User: The target is a chalcone isomerase domain-containing protein from Chryseobacterium.

Target sequence: MKNVFMLALIFCASFCFAQKEDLKKTIKEESIGGSLDFTKTIEEKYSSAPFIRFGDILYNKKDFAILFWGAKVKHLGIESLDEAIKLWEEIHKKKLTKSENKALKTGFETKFE

Starting binder sequence: SDSYRREVISTLKDLLDNGEIEKAYEFLYEILDDKDVSPETKRELHRIFDRWYYENYGPEFVV

Expert: All structures and binding effects here are computed predictions, with no experimental measurement behind them.

User: Is the binder mutant p.Phe61Tyr predicted to retain less affinity than the starting design?

Expert: No, it is predicted to retain about the same. In the binder's tail loop, Phe61 touches target Ser48 and Ala49. Tyrosine keeps Ala49, loses Ser48 and adds a backbone-to-backbone hydrogen bond with target Arg53, with no evident net benefit. The starting design remains the incumbent.

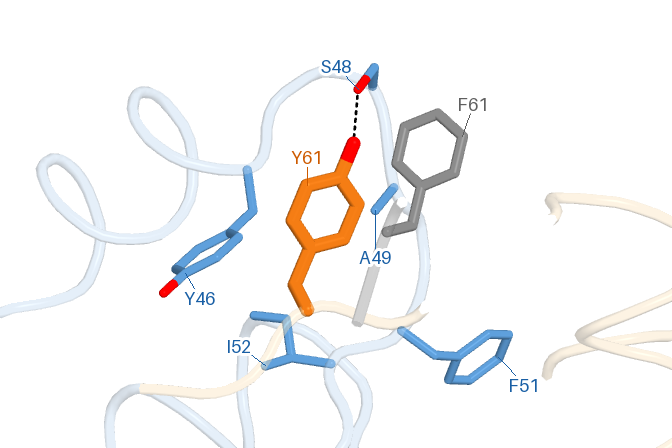
The p.Phe61Tyr site near target Ser48, Ala49 and Phe51, with the old side chain in gray, the new one in orange and target residues in blue. Dashes in these pictures mark polar contacts in a single prediction; some don't hold up in repeat predictions, and the text doesn't count them.

User: Which way does the predicted affinity move with p.Glu60Pro?

Expert: Sharply upward. Glu60, in the same binder loop, has no lasting target contact, whereas proline rests against target Arg53 and Leu58. Binder Phe61 also gains target Tyr46, and the backbones of binder Phe61 and Val63 hydrogen-bond to the backbone of target Arg53. Proline's ring restricts the chain, so it probably sets the tail in a shape that pairs with this target strand. This mutant becomes the incumbent.

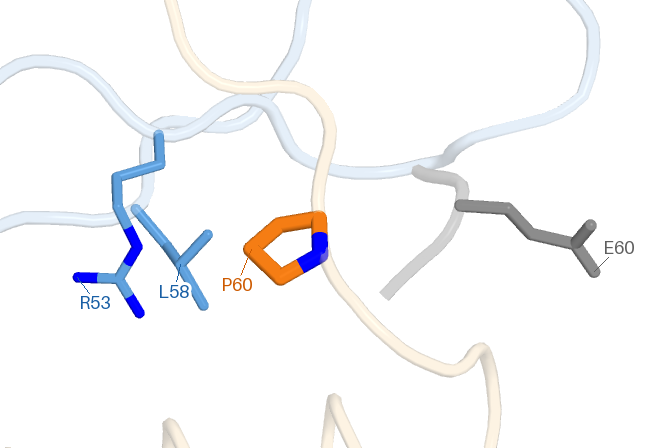
The p.Glu60Pro site beside target Arg53 and Leu58.

User: Does p.Tyr25Ile give the target a stronger predicted partner than the incumbent?

Expert: No, a far weaker one in the model. Tyr25, on the binder's second helix, lies against target Phe51, Tyr59, Asn60, Asp63 and Ser99, hydrogen-bonding to Asp63 and the Asn60 backbone. With isoleucine, no reliable bound arrangement emerges. The site probably depends on tyrosine's combination of a broad ring and a hydroxyl, and isoleucine has neither.

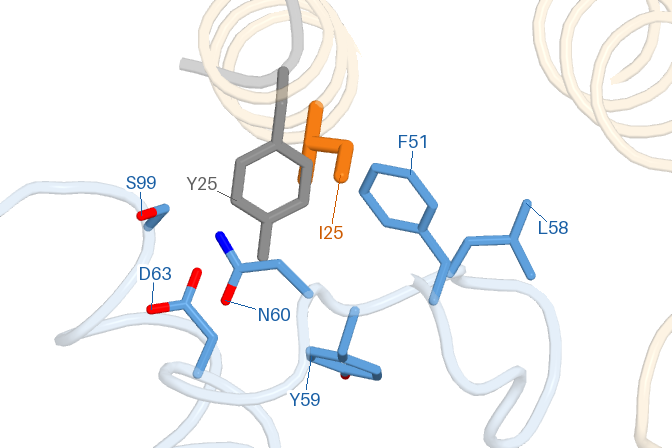
The p.Tyr25Ile site with target Phe51, Tyr59, Asn60 and Asp63.

User: Does p.Glu26Gln retain less computed affinity than the incumbent?

Expert: No, it computes about the same. Glu26, on the binder's second helix, hydrogen-bonds to target Ser99 but sits near the similarly charged target Asp63. Glutamine keeps the bond and removes the charge, so that repulsion seems to cost little. Glu26 stays.

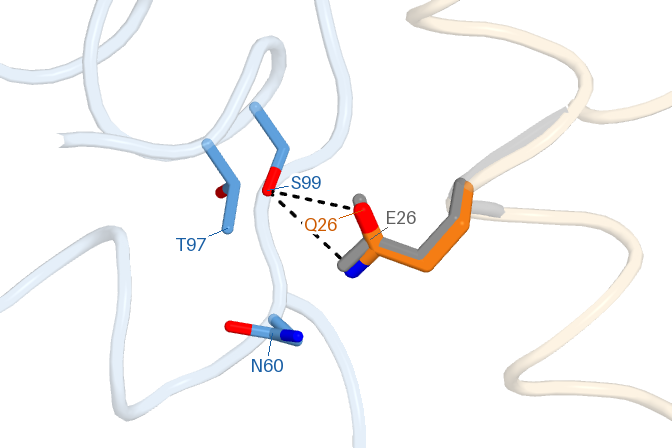
The p.Glu26Gln site near target Asn60, Thr97 and Ser99.

User: Where does the modelled affinity go with p.Asp50Met+p.Phe61Pro?

Expert: Downward, in the prediction. On the binder's third helix, Asp50 gives up a salt bridge with target Arg53, and methionine meets target Leu58 instead. Binder Pro61 preserves phenylalanine's contacts with target Tyr46 and Ala49 and its backbone bond to Arg53, while binder Trp52 loses target Phe51. This pair alone cannot show which mutation is responsible, and neither is carried forward from it.

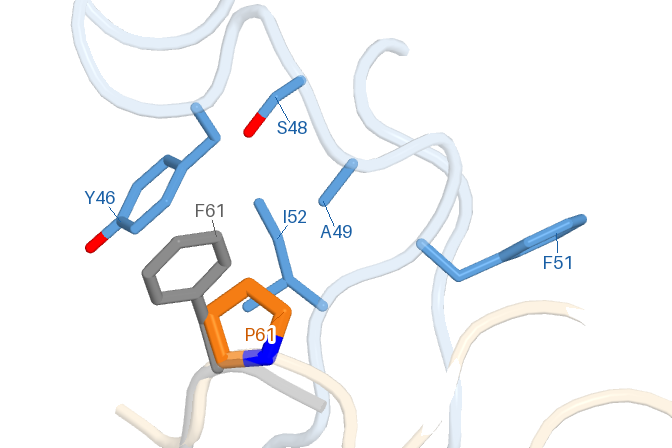
The p.Phe61Pro site with target Tyr46, Ser48 and Ala49.

User: Is p.Tyr29Met+p.Asp50Met expected to make a stronger partner?

Expert: Yes, the prediction is a stronger one. Tyr29, on the binder's second helix, touches target Ile57, Lys98, Ser99 and Lys102 and hydrogen-bonds to the Leu58 backbone. Methionine drops that bond and Lys98 but reaches target Tyr59. Binder Met50 again trades the salt bridge with target Arg53 for contact with Leu58. Elsewhere, binder Asp33 loses its salt bridge with target Lys98, and binder Tyr25 loses target Ser99. Nonpolar contact may outweigh the lost polar bonds, though this comparison cannot divide the credit. Both mutations enter the incumbent.

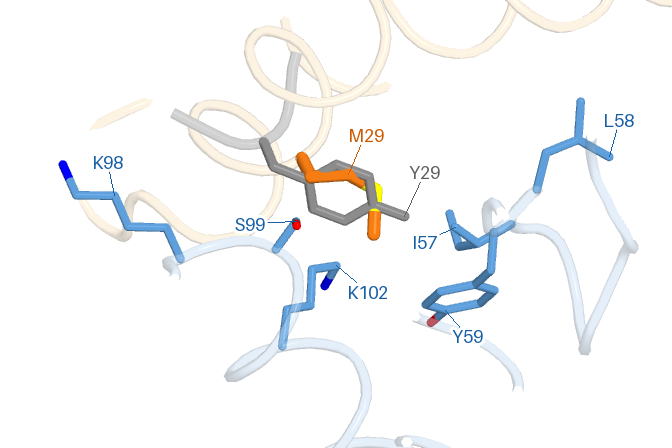
The p.Tyr29Met site among target Ile57, Tyr59, Lys98, Ser99 and Lys102.

User: Does p.Val62Thr hold less predicted affinity?

Expert: No, it is predicted to hold about as much. Val62 in the binder's tail leans on target Arg53, and so does the similarly shaped threonine. Swapping a methyl for a hydroxyl appears to matter little here, and valine is kept.

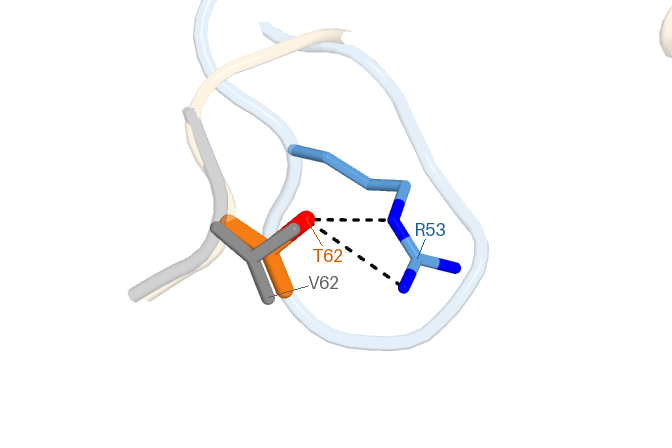
The p.Val62Thr site next to target Arg53.

User: In which direction does p.Tyr25Arg+p.Tyr57Val shift the computed affinity?

Expert: Steeply downward, by the prediction. In the incumbent, binder Tyr25 makes its ring contacts and hydrogen bonds around target Asn60 and Asp63, while Tyr57 on the binder's third helix touches target Pro50. The double mutant yields no trustworthy docked structure, so its contacts cannot be read. Both aromatic rings go at once, leaving the share of each uncertain. The incumbent stands.

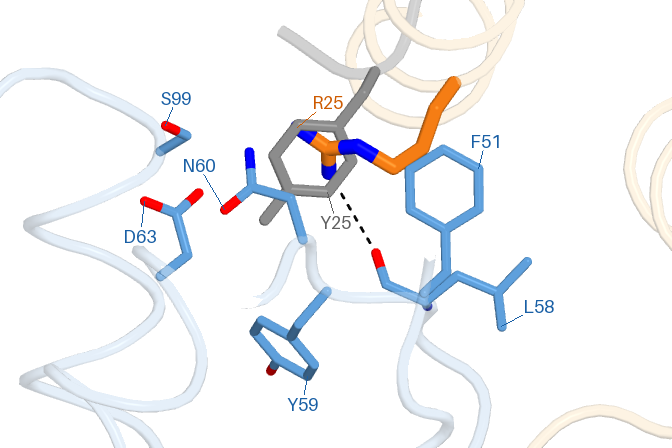
The p.Tyr25Arg site of the double mutant, with target Phe51, Tyr59, Asn60 and Asp63.

User: Does the model make p.Val62Ile a stronger partner?

Expert: No, an equivalent one in the model. Isoleucine in the binder's tail meets target Arg53 just as valine does, and its extra carbon finds no new partner. Together with the threonine result, this suggests a tolerant position, at least among beta-branched side chains. Val62 remains.

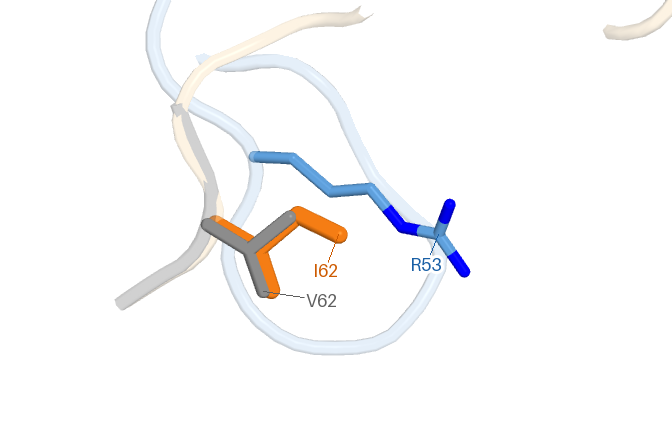
The p.Val62Ile site next to target Arg53.

User: Does the reversion p.Met29Tyr retain less predicted affinity than the incumbent?

Expert: Yes, it is predicted to retain less. Tyrosine keeps methionine's contacts with target Ile57, Tyr59, Ser99 and Lys102, and regains Lys98 and the bond to the Leu58 backbone. Binder Asp33 recovers its salt bridge with target Lys98, and binder Tyr25 touches target Ser99 again. These added contacts do not explain the decline; perhaps flexible methionine fits between the target's strand and helix with less strain. Since binder Met50 is unchanged, this mutant isolates a benefit of Met29, which stays.

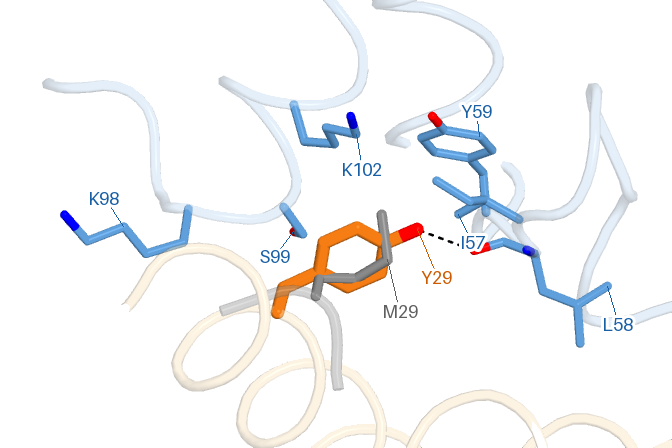
The p.Met29Tyr site among target Ile57, Leu58, Tyr59, Lys98 and Lys102.

User: Which way does predicted affinity go with p.Tyr25Arg alone?

Expert: Far downward, in the model. Arginine keeps target Phe51 and Tyr59, forms a salt bridge with Asp63, and touches Leu58 and bonds to its backbone, but loses tyrosine's contact and hydrogen bond with Asn60. Its neighbors rearrange: binder Glu26 and Met29 lose target Ser99, while gains include a salt bridge from binder Asp33 to target Lys102. Complementary charge apparently cannot replace the fit of a rigid ring and its hydroxyl. Tyr25 is retained.

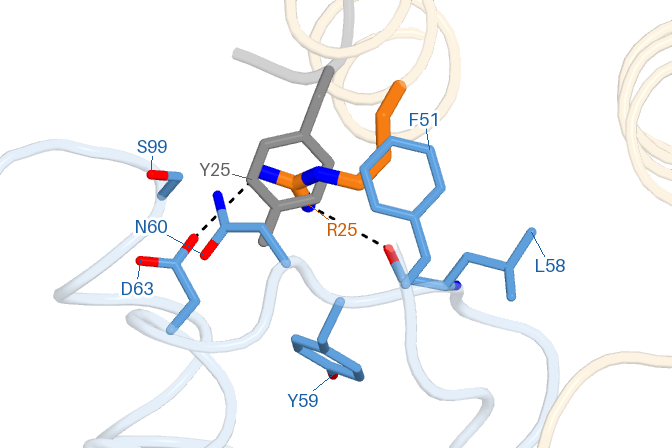
The p.Tyr25Arg site with target Phe51, Leu58, Tyr59, Asn60 and Asp63.

User: Does p.Phe49Leu offer the target a stronger computed partner?

Expert: No, it computes as a weaker one. Phe49, on the binder's third helix, spans target Phe51 and Leu58, whereas leucine reaches only Leu58. Binder Met29 also loses target Ile57, and binder Glu30 loses target Lys98. Binder His46 picks up target Ile57 but drops its bond to the Asp56 backbone. The larger ring probably fills this hydrophobic patch and steadies the surrounding contacts, and it stays.

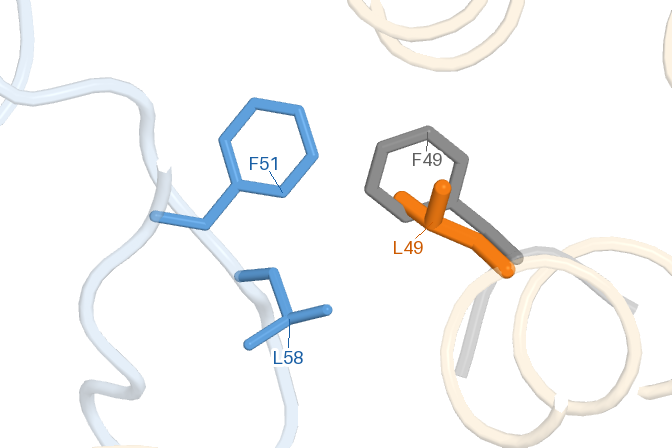
The p.Phe49Leu site facing target Phe51 and Leu58.

User: Is p.His46Asn expected to retain less affinity?

Expert: No, it is expected to hold more. His46, on the binder's third helix, presses against target Asp56 and hydrogen-bonds to its backbone. Asparagine keeps the bond without the side-on contact, and binder Leu32 gains target Ile57. A smaller polar side chain may let the binder settle closer to this target loop and the adjoining strand. The mutant becomes the incumbent.

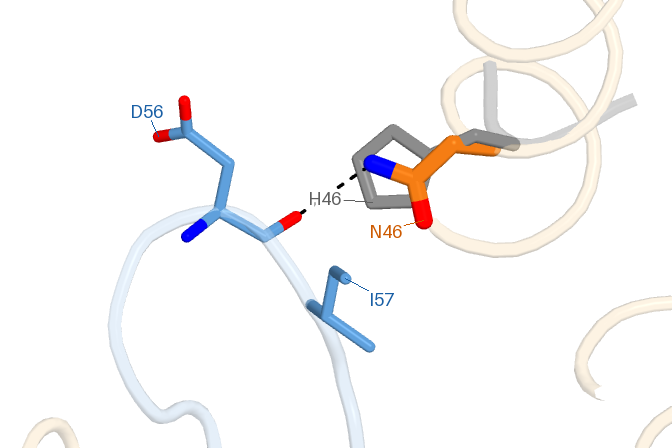
The p.His46Asn site beside target Asp56 and Ile57.

User: How does the modelled affinity move with p.Glu30Ala?

Expert: It stays about level in the prediction. Glu30, on the binder's second helix, touches target Lys98 and forms a salt bridge with it; alanine keeps only the contact. The charge pair seems to add little, perhaps because water competes for both partners. The incumbent keeps Glu30.

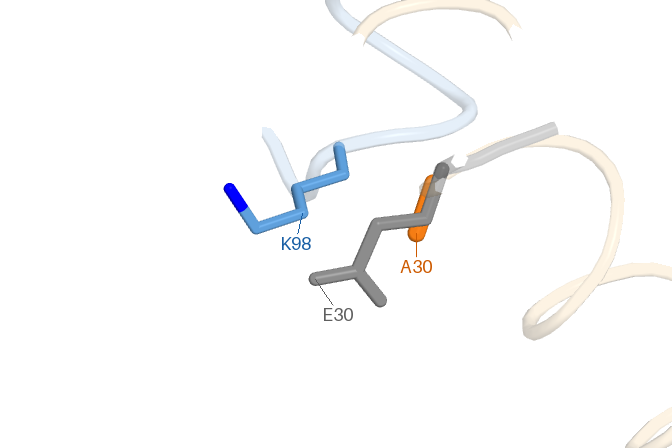
The p.Glu30Ala site next to target Lys98.

User: Is p.Met50Tyr a stronger partner in the prediction?

Expert: No, it is predicted to be about equal. Binder Met50 now touches both target Arg53 and Leu58. Tyrosine keeps only Leu58, and binder Leu32 loses target Lys102. Either side chain seems able to cover the leucine adequately, and methionine remains.

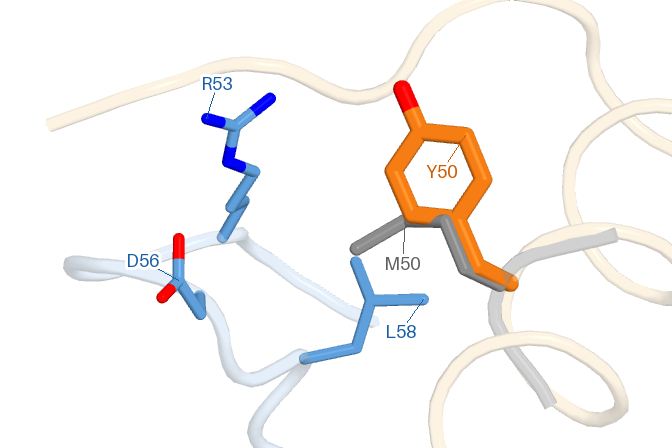
The p.Met50Tyr site near target Arg53, Asp56 and Leu58.

User: Does p.Glu26Ala retain less computed affinity?

Expert: No, it computes much the same. Alanine at this binder position makes no persistent target contact, removing both the hydrogen bond to target Ser99 and the repulsion from target Asp63. As glutamine is also neutral in effect, neither interaction seems important. Glu26 stays.

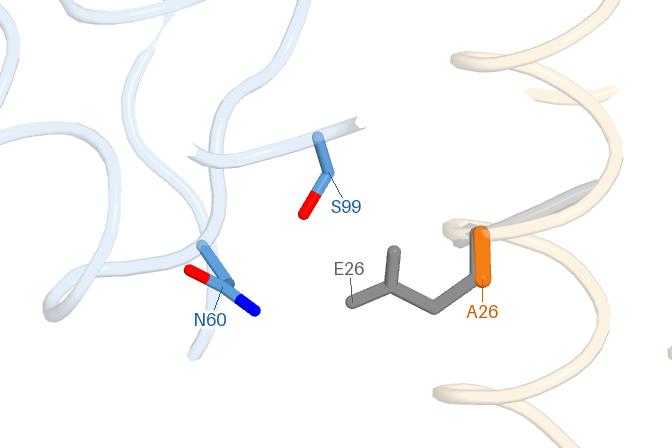
The p.Glu26Ala site near target Asn60 and Ser99.

User: Which design comes out best overall?

Expert: The incumbent carrying p.Tyr29Met+p.His46Asn+p.Asp50Met+p.Glu60Pro. It is predicted to bind far better than the starting design, and its interface is modelled with confidence.

Final binder sequence: SDSYRREVISTLKDLLDNGEIEKAYEFLMEILDDKDVSPETKRELNRIFMRWYYENYGPPFVV

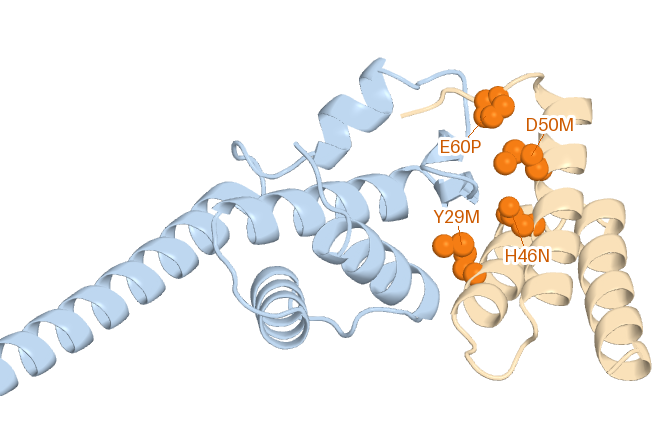
The final complex, with the target in pale blue, the binder in pale orange and side chains that differ from the start as orange spheres.

User: What does this target want from a binder?

Expert: The predictions favor hydrophobic cover over the target's strand residues Phe51, Ile57, Leu58 and Tyr59, with well-placed hydrogen bonds alongside. Binder position 25 favors tyrosine, whose ring meets target Phe51 and Tyr59 while it bonds to Asp63 and the Asn60 backbone. Binder position 49 favors phenylalanine across target Phe51 and Leu58. Binder Ile21, Trp52 and Tyr53 also surround target Phe51, though they are untested.

At binder position 29 the predictions favor flexible methionine, and at 46 a compact hydrogen-bonding asparagine facing the target's Asp56 backbone. The largest predicted gain comes from proline at binder position 60, with the tail pairing backbone to backbone with target Arg53. Binder positions 26, 30 and 62 tolerate the substitutions tried, 50 accepts methionine or tyrosine, and 61 accepts phenylalanine or tyrosine in the starting design.

The predictions argue against replacing binder Tyr25 with isoleucine or arginine, shrinking Phe49 to leucine, restoring Tyr29, or combining Pro61 with Met50. They also caution against counting on salt bridges, since those to target Lys98 appear dispensable and the one to target Asp63 does not make up for the missing tyrosine.